# Pairing a minibinder with a strand of a molybdopterin-binding protein

An exposed protein strand poses a double chemical problem: its backbone needs hydrogen-bond partners, while its side chains need compatible neighbours. On our target, a molybdopterin-binding protein from Eggerthellaceae, these side chains mix aromatic rings with acidic groups. All structures and binding outcomes here are computed, not measured.

Target sequence: MLPMQFGTVGKEMVFEGYATDYDRAITAVQFSIDGGVSWTTYETPGATSDKLVHWRFAYTPKAPGEFRLLVRSVNDRGQASPTPDGVSFFVEEEDASAE

Starting binder, 88 residues: GRLIVNLMFAGLGDDEELRRVIDRIVDEFDELRRRYGRRARDAVRELFRRYAEYLRENYPEVDAEVEEEVDEEEDYVSLRLYIRRRPQ

This is the structural model for those sequences.
């Protein structure tokens, strides 16, 4: 329950951060919102081993519930960062009085 | 082995003062990384822990955590700073 973000169905949430894999270039950052079952890949072809990679993930929830964003980097050896972790977030329905 | 350092921020919104603090953390981390390379691990851990404490003390709506994982079997160290807005 601790450090949970809060969202609303239909309203965009933004996550951001920095990644590095010492002495290696990061070639992609990957995101999952389904506990690591599926991953979306964003390539970072201009990154070098001596630079931080800034990433930003914008997500508009479609259903209420509790979710966990996982983020991992992929380096120039094809290795993903191990044990990706991220932030949990709770999504409420719109306060809809829709009838 | 591999040394992986990550910073992650969520729910910061339009808080310009908080974003300036984040920018300062990133700048100080980047300076340590550039100066010491792989030997910066302990200094970066201390940097992250100091800022996590600072954020928790001075921004009641913010939570910050530092995590370090050492895996001898896979030969890596992962060091993380998380900064998140607390739920209301």
């Amino acid at each position: 329950m601790l450090p949970m973000q809060f969202g609303t169905v239909g309203k965009e949430m933004v996550f951001e951060g920095y990644a590095t894999d010492y002495d290696r270039a990061i070639t992609a950052v990957q995101f999952s919102i389904d506990g690591g079952v599926s991953w979306t890949t964003y390539e970072t072809p201009g990154a070098t081993s001596d630079k931080l990679v800034h990433w930003r993930f914008a997500y508009t929830p479609k259903a209420p519930g509790e979710f966990r964003l996982l983020v991992r980097s992929v380096n120039d050896r094809g290795q993903a960062s191990p044990t990706p972790d991220g932030v949990s977030f709770f999504v409420e329905e719109e306060d809809a009085s829709a009838e | 082995g591999r040394l992986i350092v990550n910073l992650m921020f969520a729910g910061l919104g339009d808080d310009e003062e908080l974003r300036r603090v984040i920018d300062r953390i990133v700048d100080e981390f980047d300076e340590l990384r550039r100066r010491y390379g792989r030997r910066a691990r302990d200094a970066v851990r201390e940097l992250f822990r100091r800022y996590a404490e600072y954020l928790r003390e001075n921004y009641p709506e913010v939570d910050a955590e530092v995590e370090e994982e050492v895996d001898e079997e896979e030969d890596y160290v992962s060091l993380r700073l998380y900064i998140r807005r607390r739920p209301q």

The binder's first strand pairs with the backbone of target Glu16, Tyr18, Thr20 and Tyr22. Its first helix and its other strands add contacts around this pairing. Each design mutates the baseline, the best binder so far. Residues belong to the binder unless labelled as the target's.

## Design 1: valine 5 to aspartate, methionine 8 to phenylalanine, alanine 10 to proline

Along the first strand, Val5 touches target Tyr22, Met8 target Trp55 and Val87, and Ala10 target Gln5 and Phe15. The mutations are predicted to be about affinity-neutral, so the baseline stays. Asp5 hydrogen-bonds to target Tyr22 and Phe8 reaches target Leu2, while Pro10 loses target Phe15. Gains and losses may cancel.

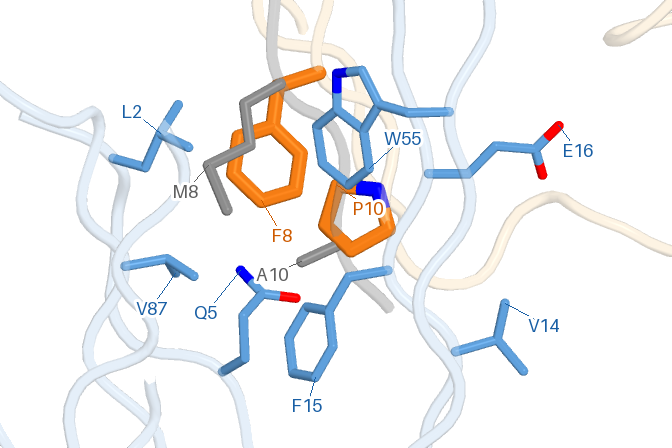
Methionine 8 to phenylalanine and alanine 10 to proline near target Gln5, Phe15 and Trp55, with old side chains gray, new ones orange and target residues blue. Dashes in these pictures mark polar contacts in a single prediction; some don't hold up in repeat predictions, and the text doesn't count them.

## Design 2: arginine 85 to tyrosine, proline 87 to valine

Arg85, on the third strand, hydrogen-bonds through its backbone to target Gln5, and loop residue Pro87 grazes target Met4. Carrying these mutations, the binder is expected to attach about as firmly, and neither is kept. Val87 finds no lasting contact. Tyr85 retains the backbone bond, which probably explains the tolerance.

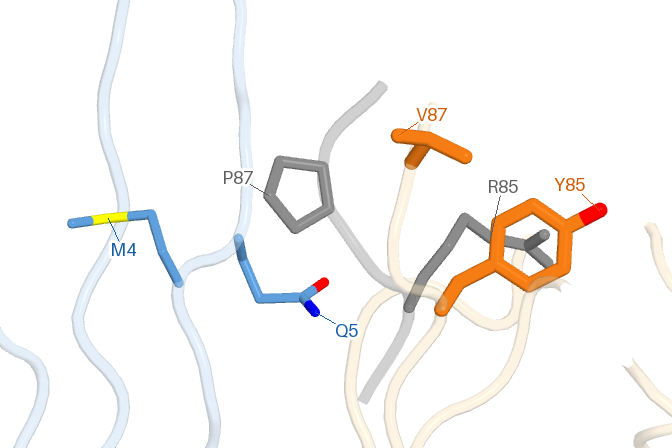
Arginine 85 to tyrosine and proline 87 to valine beside target Met4 and Gln5.

## Design 3: leucine 7 to histidine, arginine 33 to tyrosine

Leu7 pairs with target Tyr18, while Arg33, on the first helix, lies against target Tyr22, Lys51 and Leu52. Versus the baseline, this design is predicted to bind far worse. His7 keeps the pairing, but Tyr33 trades target Lys51 and Leu52 for contacts around target Ser49 and Asp50. A neutral ring may suit this acidic neighbourhood poorly, although either mutation could be responsible.

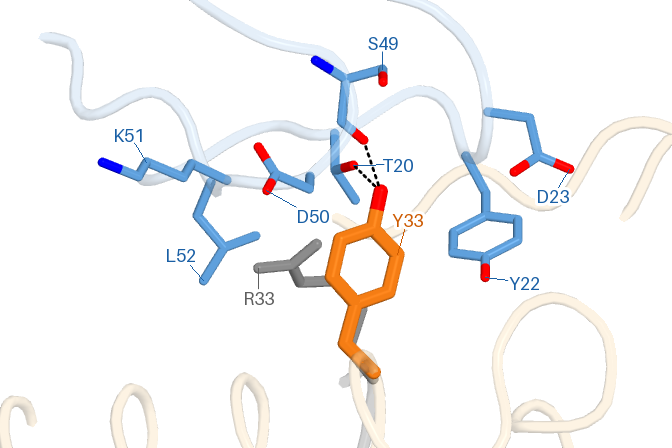
Arginine 33 to tyrosine among target Tyr22, Asp50, Lys51 and Leu52.

## Design 4: phenylalanine 29 to histidine, glutamate 67 to serine

Phe29, on the first helix, rests against target Thr20 and Leu52. Glu67, on the second strand, has no consistent target partner. Given these mutations, the model expects improved binding, and both enter the baseline. His29 still touches target Leu52 and hydrogen-bonds to target Tyr22. A ring that both packs and bonds plausibly helps, though its effect is not separated from that of Ser67, which stays off the target.

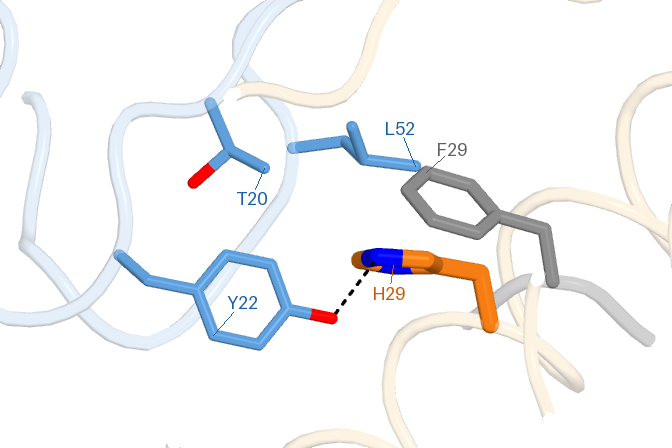
Phenylalanine 29 to histidine beside target Thr20, Tyr22 and Leu52.

## Design 5: arginine 19 to histidine, glycine 37 to methionine

Arg19, on the first helix, forms a salt bridge with target Glu16, and loop residue Gly37 brushes target Tyr22. The prediction flags this pair as probably far looser than the baseline. Shorter, mostly neutral His19 loses the bridge, and Met37 adds only marginal contact. Lost charge pairing or reduced loop freedom could explain the cost.

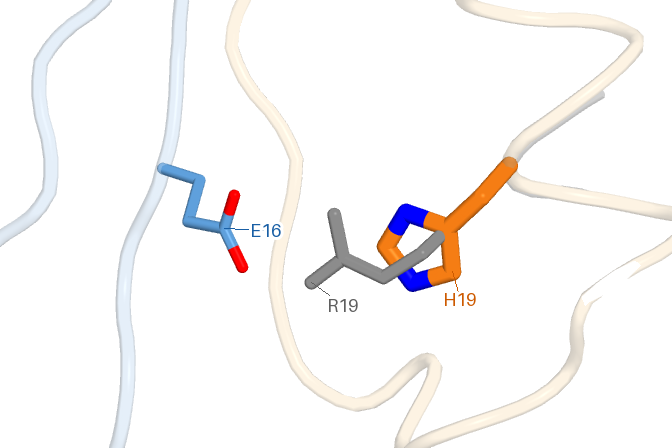
Arginine 19 to histidine near target Glu16.

## Design 6: arginine 2 to proline, alanine 10 to serine, tyrosine 82 to phenylalanine

Arg2 forms a salt bridge with target Asp21, Ala10 touches target Gln5 and Phe15, and third-strand Tyr82 hydrogen-bonds to target Met1 and Asp85. With these mutations, the complex is predicted to form far less readily. Ser10 bonds to target Gln5 but leaves target Phe15, Pro2 loses the bridge, and Phe82 loses its hydrogen bonds. The polar losses probably outweigh the gain.

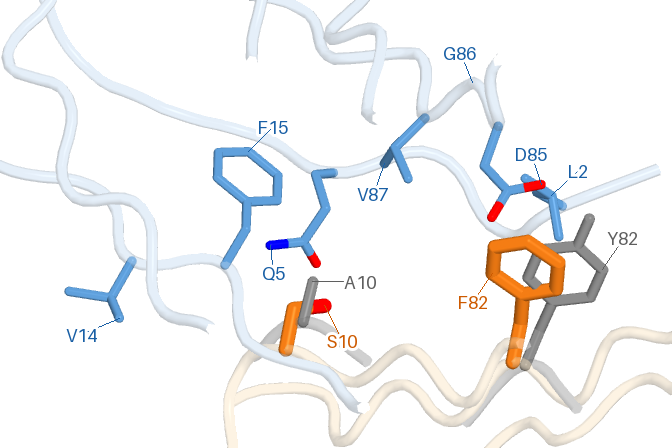
Tyrosine 82 to phenylalanine and alanine 10 to serine with target Leu2, Gln5, Phe15 and Asp85.

## Design 7: arginine 38 to histidine, valine 44 to serine, arginine 80 to proline

Loop residue Arg38 and third-strand Arg80 form salt bridges with target Asp23 and Asp85, respectively. Val44, on the second helix, skims target Tyr22. This combination is predicted to be strongly affinity-reducing. Both bridges disappear, and Ser44 makes no lasting contact. Proline, lacking a backbone amide hydrogen, may also disturb the binder's sheet.

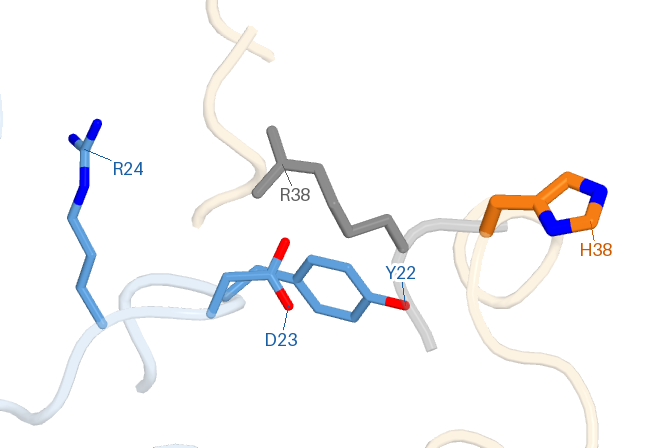
Arginine 38 to histidine near target Tyr22, Asp23 and Arg24.

## Design 8: aspartate 30 to tryptophan, arginine 84 to leucine

Asp30, on the first helix, touches target Lys51 and bonds to the backbone of target Leu52. Arg84, on the third strand, meets target Pro3. The mutated binder is expected to attach more firmly and becomes the baseline. Trp30 bonds to the backbone of target Asp50, while Leu84 nestles among target Leu2, Pro3, Gln5 and Val87. This largely nonpolar patch plausibly prefers leucine to a charged residue, though either mutation may contribute.

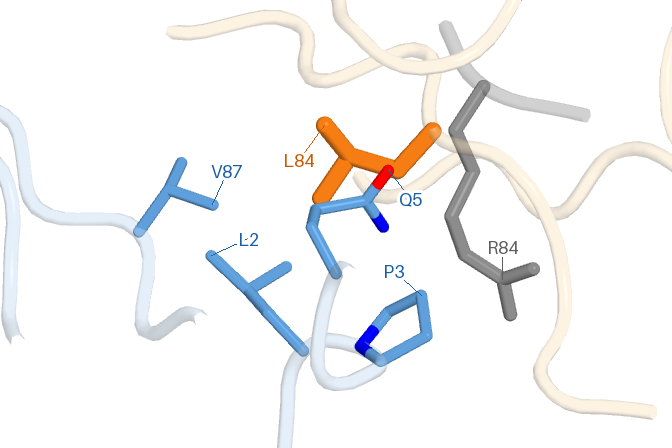
Arginine 84 to leucine among target Leu2, Pro3, Gln5 and Val87.

## Design 9: leucine 7 to glutamine, leucine 84 to isoleucine

Leu7 lies against target Tyr18, and Leu84 occupies the patch just described. Versus the baseline, which stays, this design is predicted to bind about equally well. Gln7 keeps only its backbone pairing, and Ile84 loses target Leu2. New hydrogen bonds from Asn6 to target Thr20 and Asp85 may compensate.

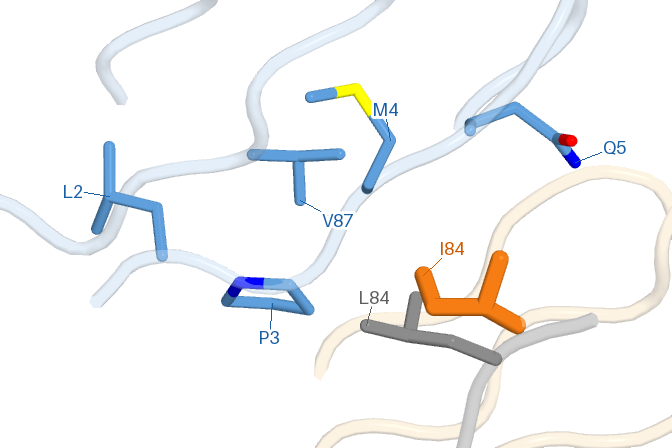
Leucine 84 to isoleucine with target Leu2, Pro3, Gln5 and Val87.

## Design 10: aspartate 63 to tyrosine, arginine 80 to isoleucine

Asp63, on the second strand, touches target Pro3, while Arg80 bonds to target Thr83 and Asp85. Given these mutations, the model expects greatly diminished binding. Neither new residue holds a target contact, and the binder shifts, breaking the pairing of Leu3 with target Tyr22. Losing both footholds together may unsettle the whole arrangement.

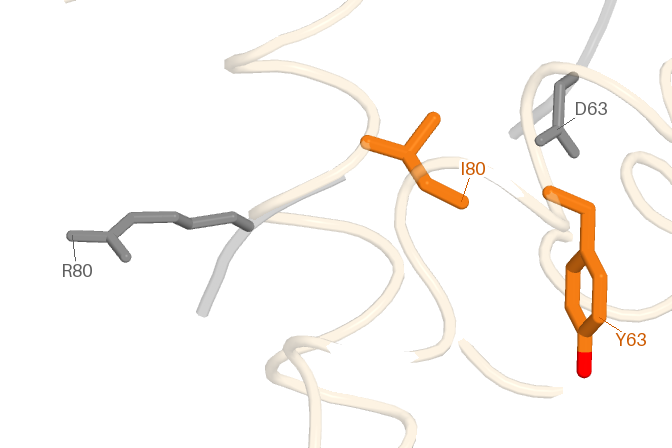
Arginine 80 to isoleucine and aspartate 63 to tyrosine, with the old binder laid onto the new pose and no target residue close enough to draw.

## Design 11: leucine 3 to arginine, alanine 10 to lysine, aspartate 63 to glutamate

Leu3 pairs with target Tyr22, Ala10 touches target Gln5 and Phe15, and Asp63 meets target Pro3. The modelled complex is probably far looser than the baseline. Yet these contacts survive, and Lys10 adds target Met13 and Val14. Despite some packing losses elsewhere, the contacts do not explain so large a drop.

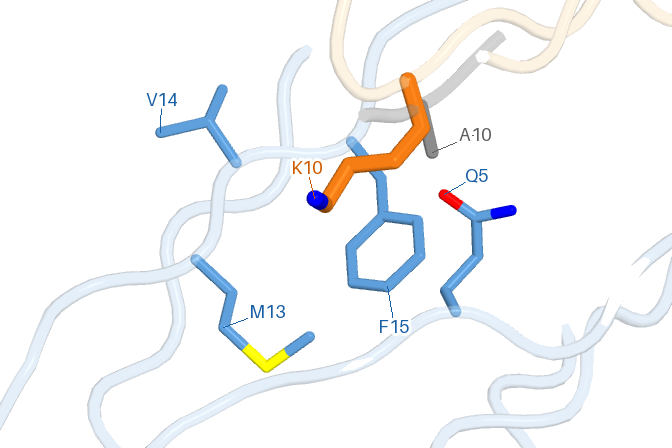
Alanine 10 to lysine beside target Gln5, Met13, Val14 and Phe15.

## Design 12: arginine 2 to valine, isoleucine 4 to leucine, leucine 84 to valine

Arg2 bridges to target Asp21, Ile4 touches target Asp21, Ser81 and Pro82, and Leu84 fills its nonpolar patch. After these mutations, the complex is predicted to form less readily. Val2 loses the salt bridge, Leu4 loses target Pro82, and Val84 no longer reaches target Gln5 or Val87. The losses probably add up.

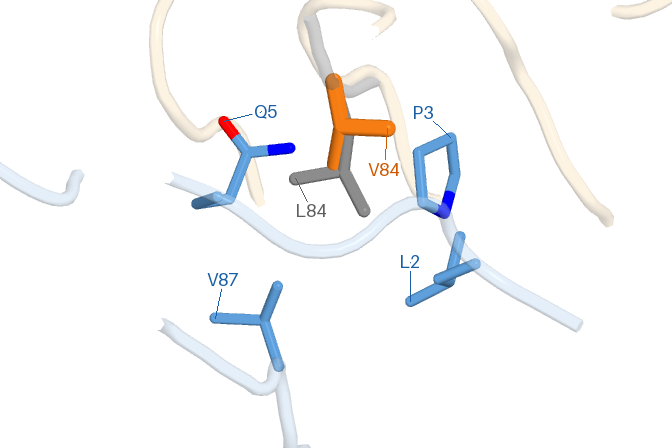
Leucine 84 to valine near target Leu2, Pro3, Gln5 and Val87.

## Design 13: isoleucine 4 to valine, valine 26 to leucine, arginine 33 to glutamate

Ile4 sits against target Asp21, Ser81 and Pro82, and first-helix Val26 against target Tyr18 and Leu52. In this baseline, Arg33 forms a salt bridge with target Asp23. The change is predicted to be strongly affinity-reducing. Val4 makes only glancing contact, Leu26 loses target Leu52, and Glu33 loses the bridge. Repulsion from target Asp23 and Asp50 may add to the packing losses.

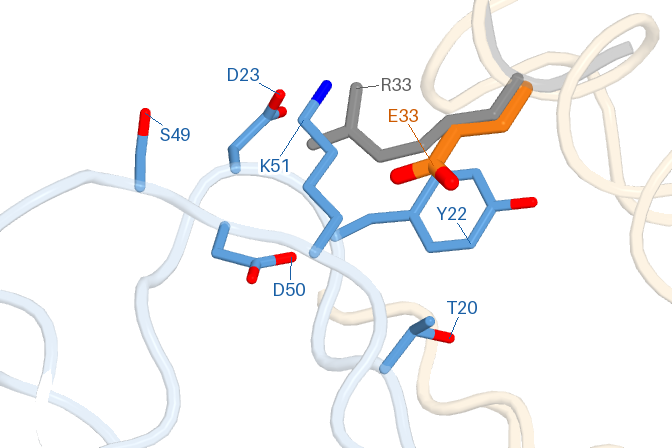
Arginine 33 to glutamate near target Tyr22, Asp23, Ser49 and Asp50.

## Design 14: arginine 80 to serine, arginine 85 to histidine

Arg80 bonds to target Thr83 and Asp85, and the Arg85 backbone to target Gln5. Carrying these mutations, the binder is expected to attach with similar firmness, leaving the baseline unchanged. Ser80 loses its contacts, but His85 adds packing against target Gln5, and Gly11 pairs with target Val14. The Arg80 salt bridge thus appears dispensable here, so its loss alone is unlikely to explain designs 7 and 10.

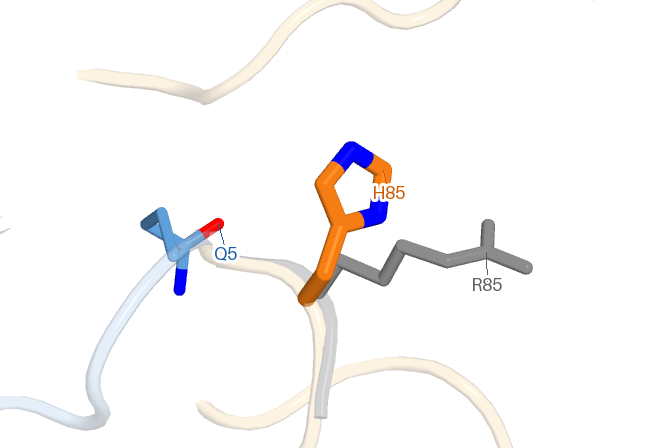
Arginine 85 to histidine beside target Gln5.

## Design 15: leucine 3 to phenylalanine, leucine 7 to aspartate

Leu3 and Leu7 pair with and lean against target Tyr22 and Tyr18, respectively. Versus the baseline, this design is predicted to bind worse. Both new residues keep those contacts, although some packing elsewhere is lost. One possible cost is stripping water from charged Asp7 beside an aromatic ring, and another is the bulk of Phe3.

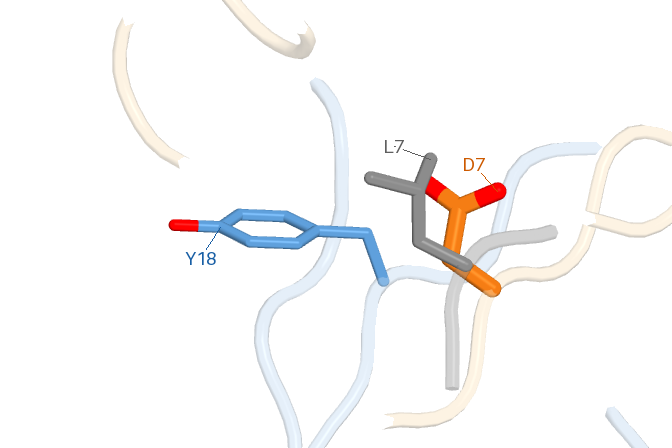
Leucine 7 to aspartate beside target Tyr18.

## Design 16: valine 26 to threonine, arginine 33 to serine

Val26 touches target Tyr18 and Leu52, while Arg33 reaches target Tyr22, Asp23 and Ser49. Given these mutations, the model expects diminished binding. Thr26 keeps its neighbours, but Ser33 retains only target Tyr22. The missing salt bridge, or a hydroxyl placed in nonpolar surroundings at position 26, may be responsible.

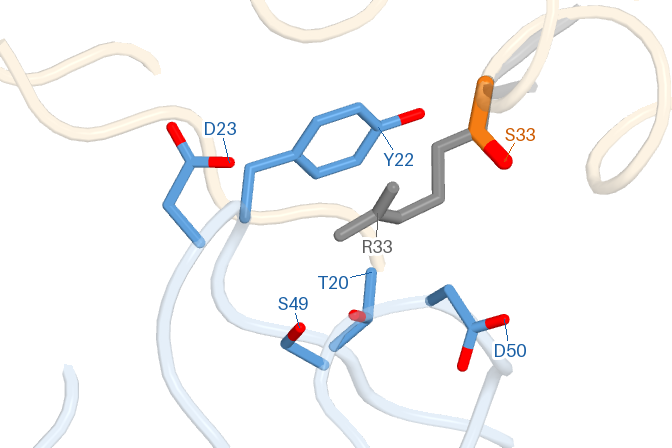
Arginine 33 to serine near target Tyr22, Asp23 and Ser49.

## Design 17: leucine 7 to isoleucine, tryptophan 30 to aspartate, serine 78 to isoleucine

Leu7 pairs with target Tyr18, Trp30 bonds to target Asp50, and third-strand Ser78 has no regular target contact. The prediction flags this design as probably tighter, and it becomes the baseline. Ile7 keeps its contacts, Asp30 regains target Lys51 and Leu52, and Ile78 grazes target Pro82 and Thr83. Beta-branched isoleucines may steady the strands, though no mutation is isolated. The return to aspartate suggests that tryptophan is not essential to the gain in design 8.

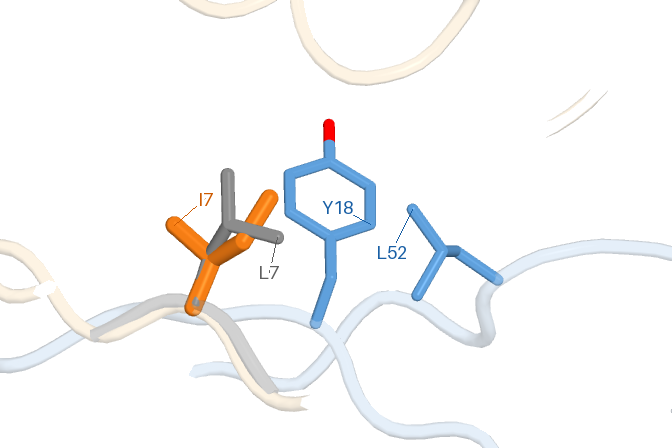
Leucine 7 to isoleucine with target Tyr18 and Leu52.

## Design 18: methionine 8 to arginine, isoleucine 22 to valine

Met8 lies among target Trp55, Val71, Asp85 and Val87, while first-helix Ile22 brushes target Tyr18. With these mutations, the complex is predicted to form less readily. Arg8 gains a salt bridge with target Asp85 but loses target Val71, and Asn6 gives up its bond to target Asp85. Val22 remains peripheral. The bridge probably fails to repay placing a charge in a mostly hydrophobic pocket.

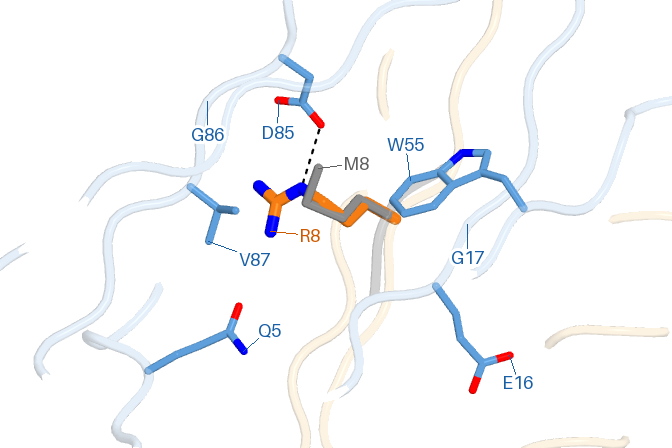
Methionine 8 to arginine among target Trp55, Asp85 and Val87.

## What this target wants from a binder

Design 17 is the best overall and is predicted to bind far better than the start. It carries leucine 7 to isoleucine, phenylalanine 29 to histidine, glutamate 67 to serine, serine 78 to isoleucine and arginine 84 to leucine.

Final sequence: GRLIVNIMFAGLGDDEELRRVIDRIVDEHDELRRRYGRRARDAVRELFRRYAEYLRENYPEVDAEVSEEVDEEEDYVILRLYILRRPQ

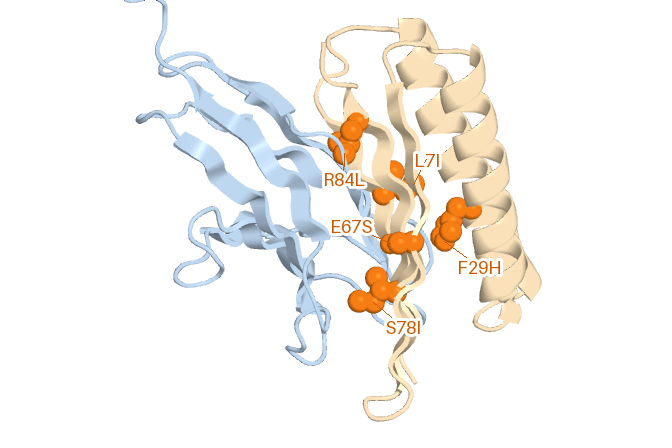
The final complex, with the target pale blue, the binder pale orange and side chains that differ from the start as orange spheres.

The predictions favor a first strand whose positions 3, 5, 7 and 9 pair with the target backbone. They favor hydrophobic side chains at position 8, against target Trp55, and at position 84, where leucine or isoleucine reaches target Val87. A small residue suits position 10, and a hydrogen-bonding ring at position 29 suits target Tyr22.

Around this core, they favor arginines at positions 2, 19, 33 and 38, near target Asp21, Glu16 and Asp23. Every design replacing one has weaker predicted binding, although always alongside other mutations. Position 85, which bonds through its backbone, is more permissive. With the same caution about combined mutations, the predictions argue against charges at positions 3, 7, 8 and 10, an acid at position 33, and proline at positions 2 and 80.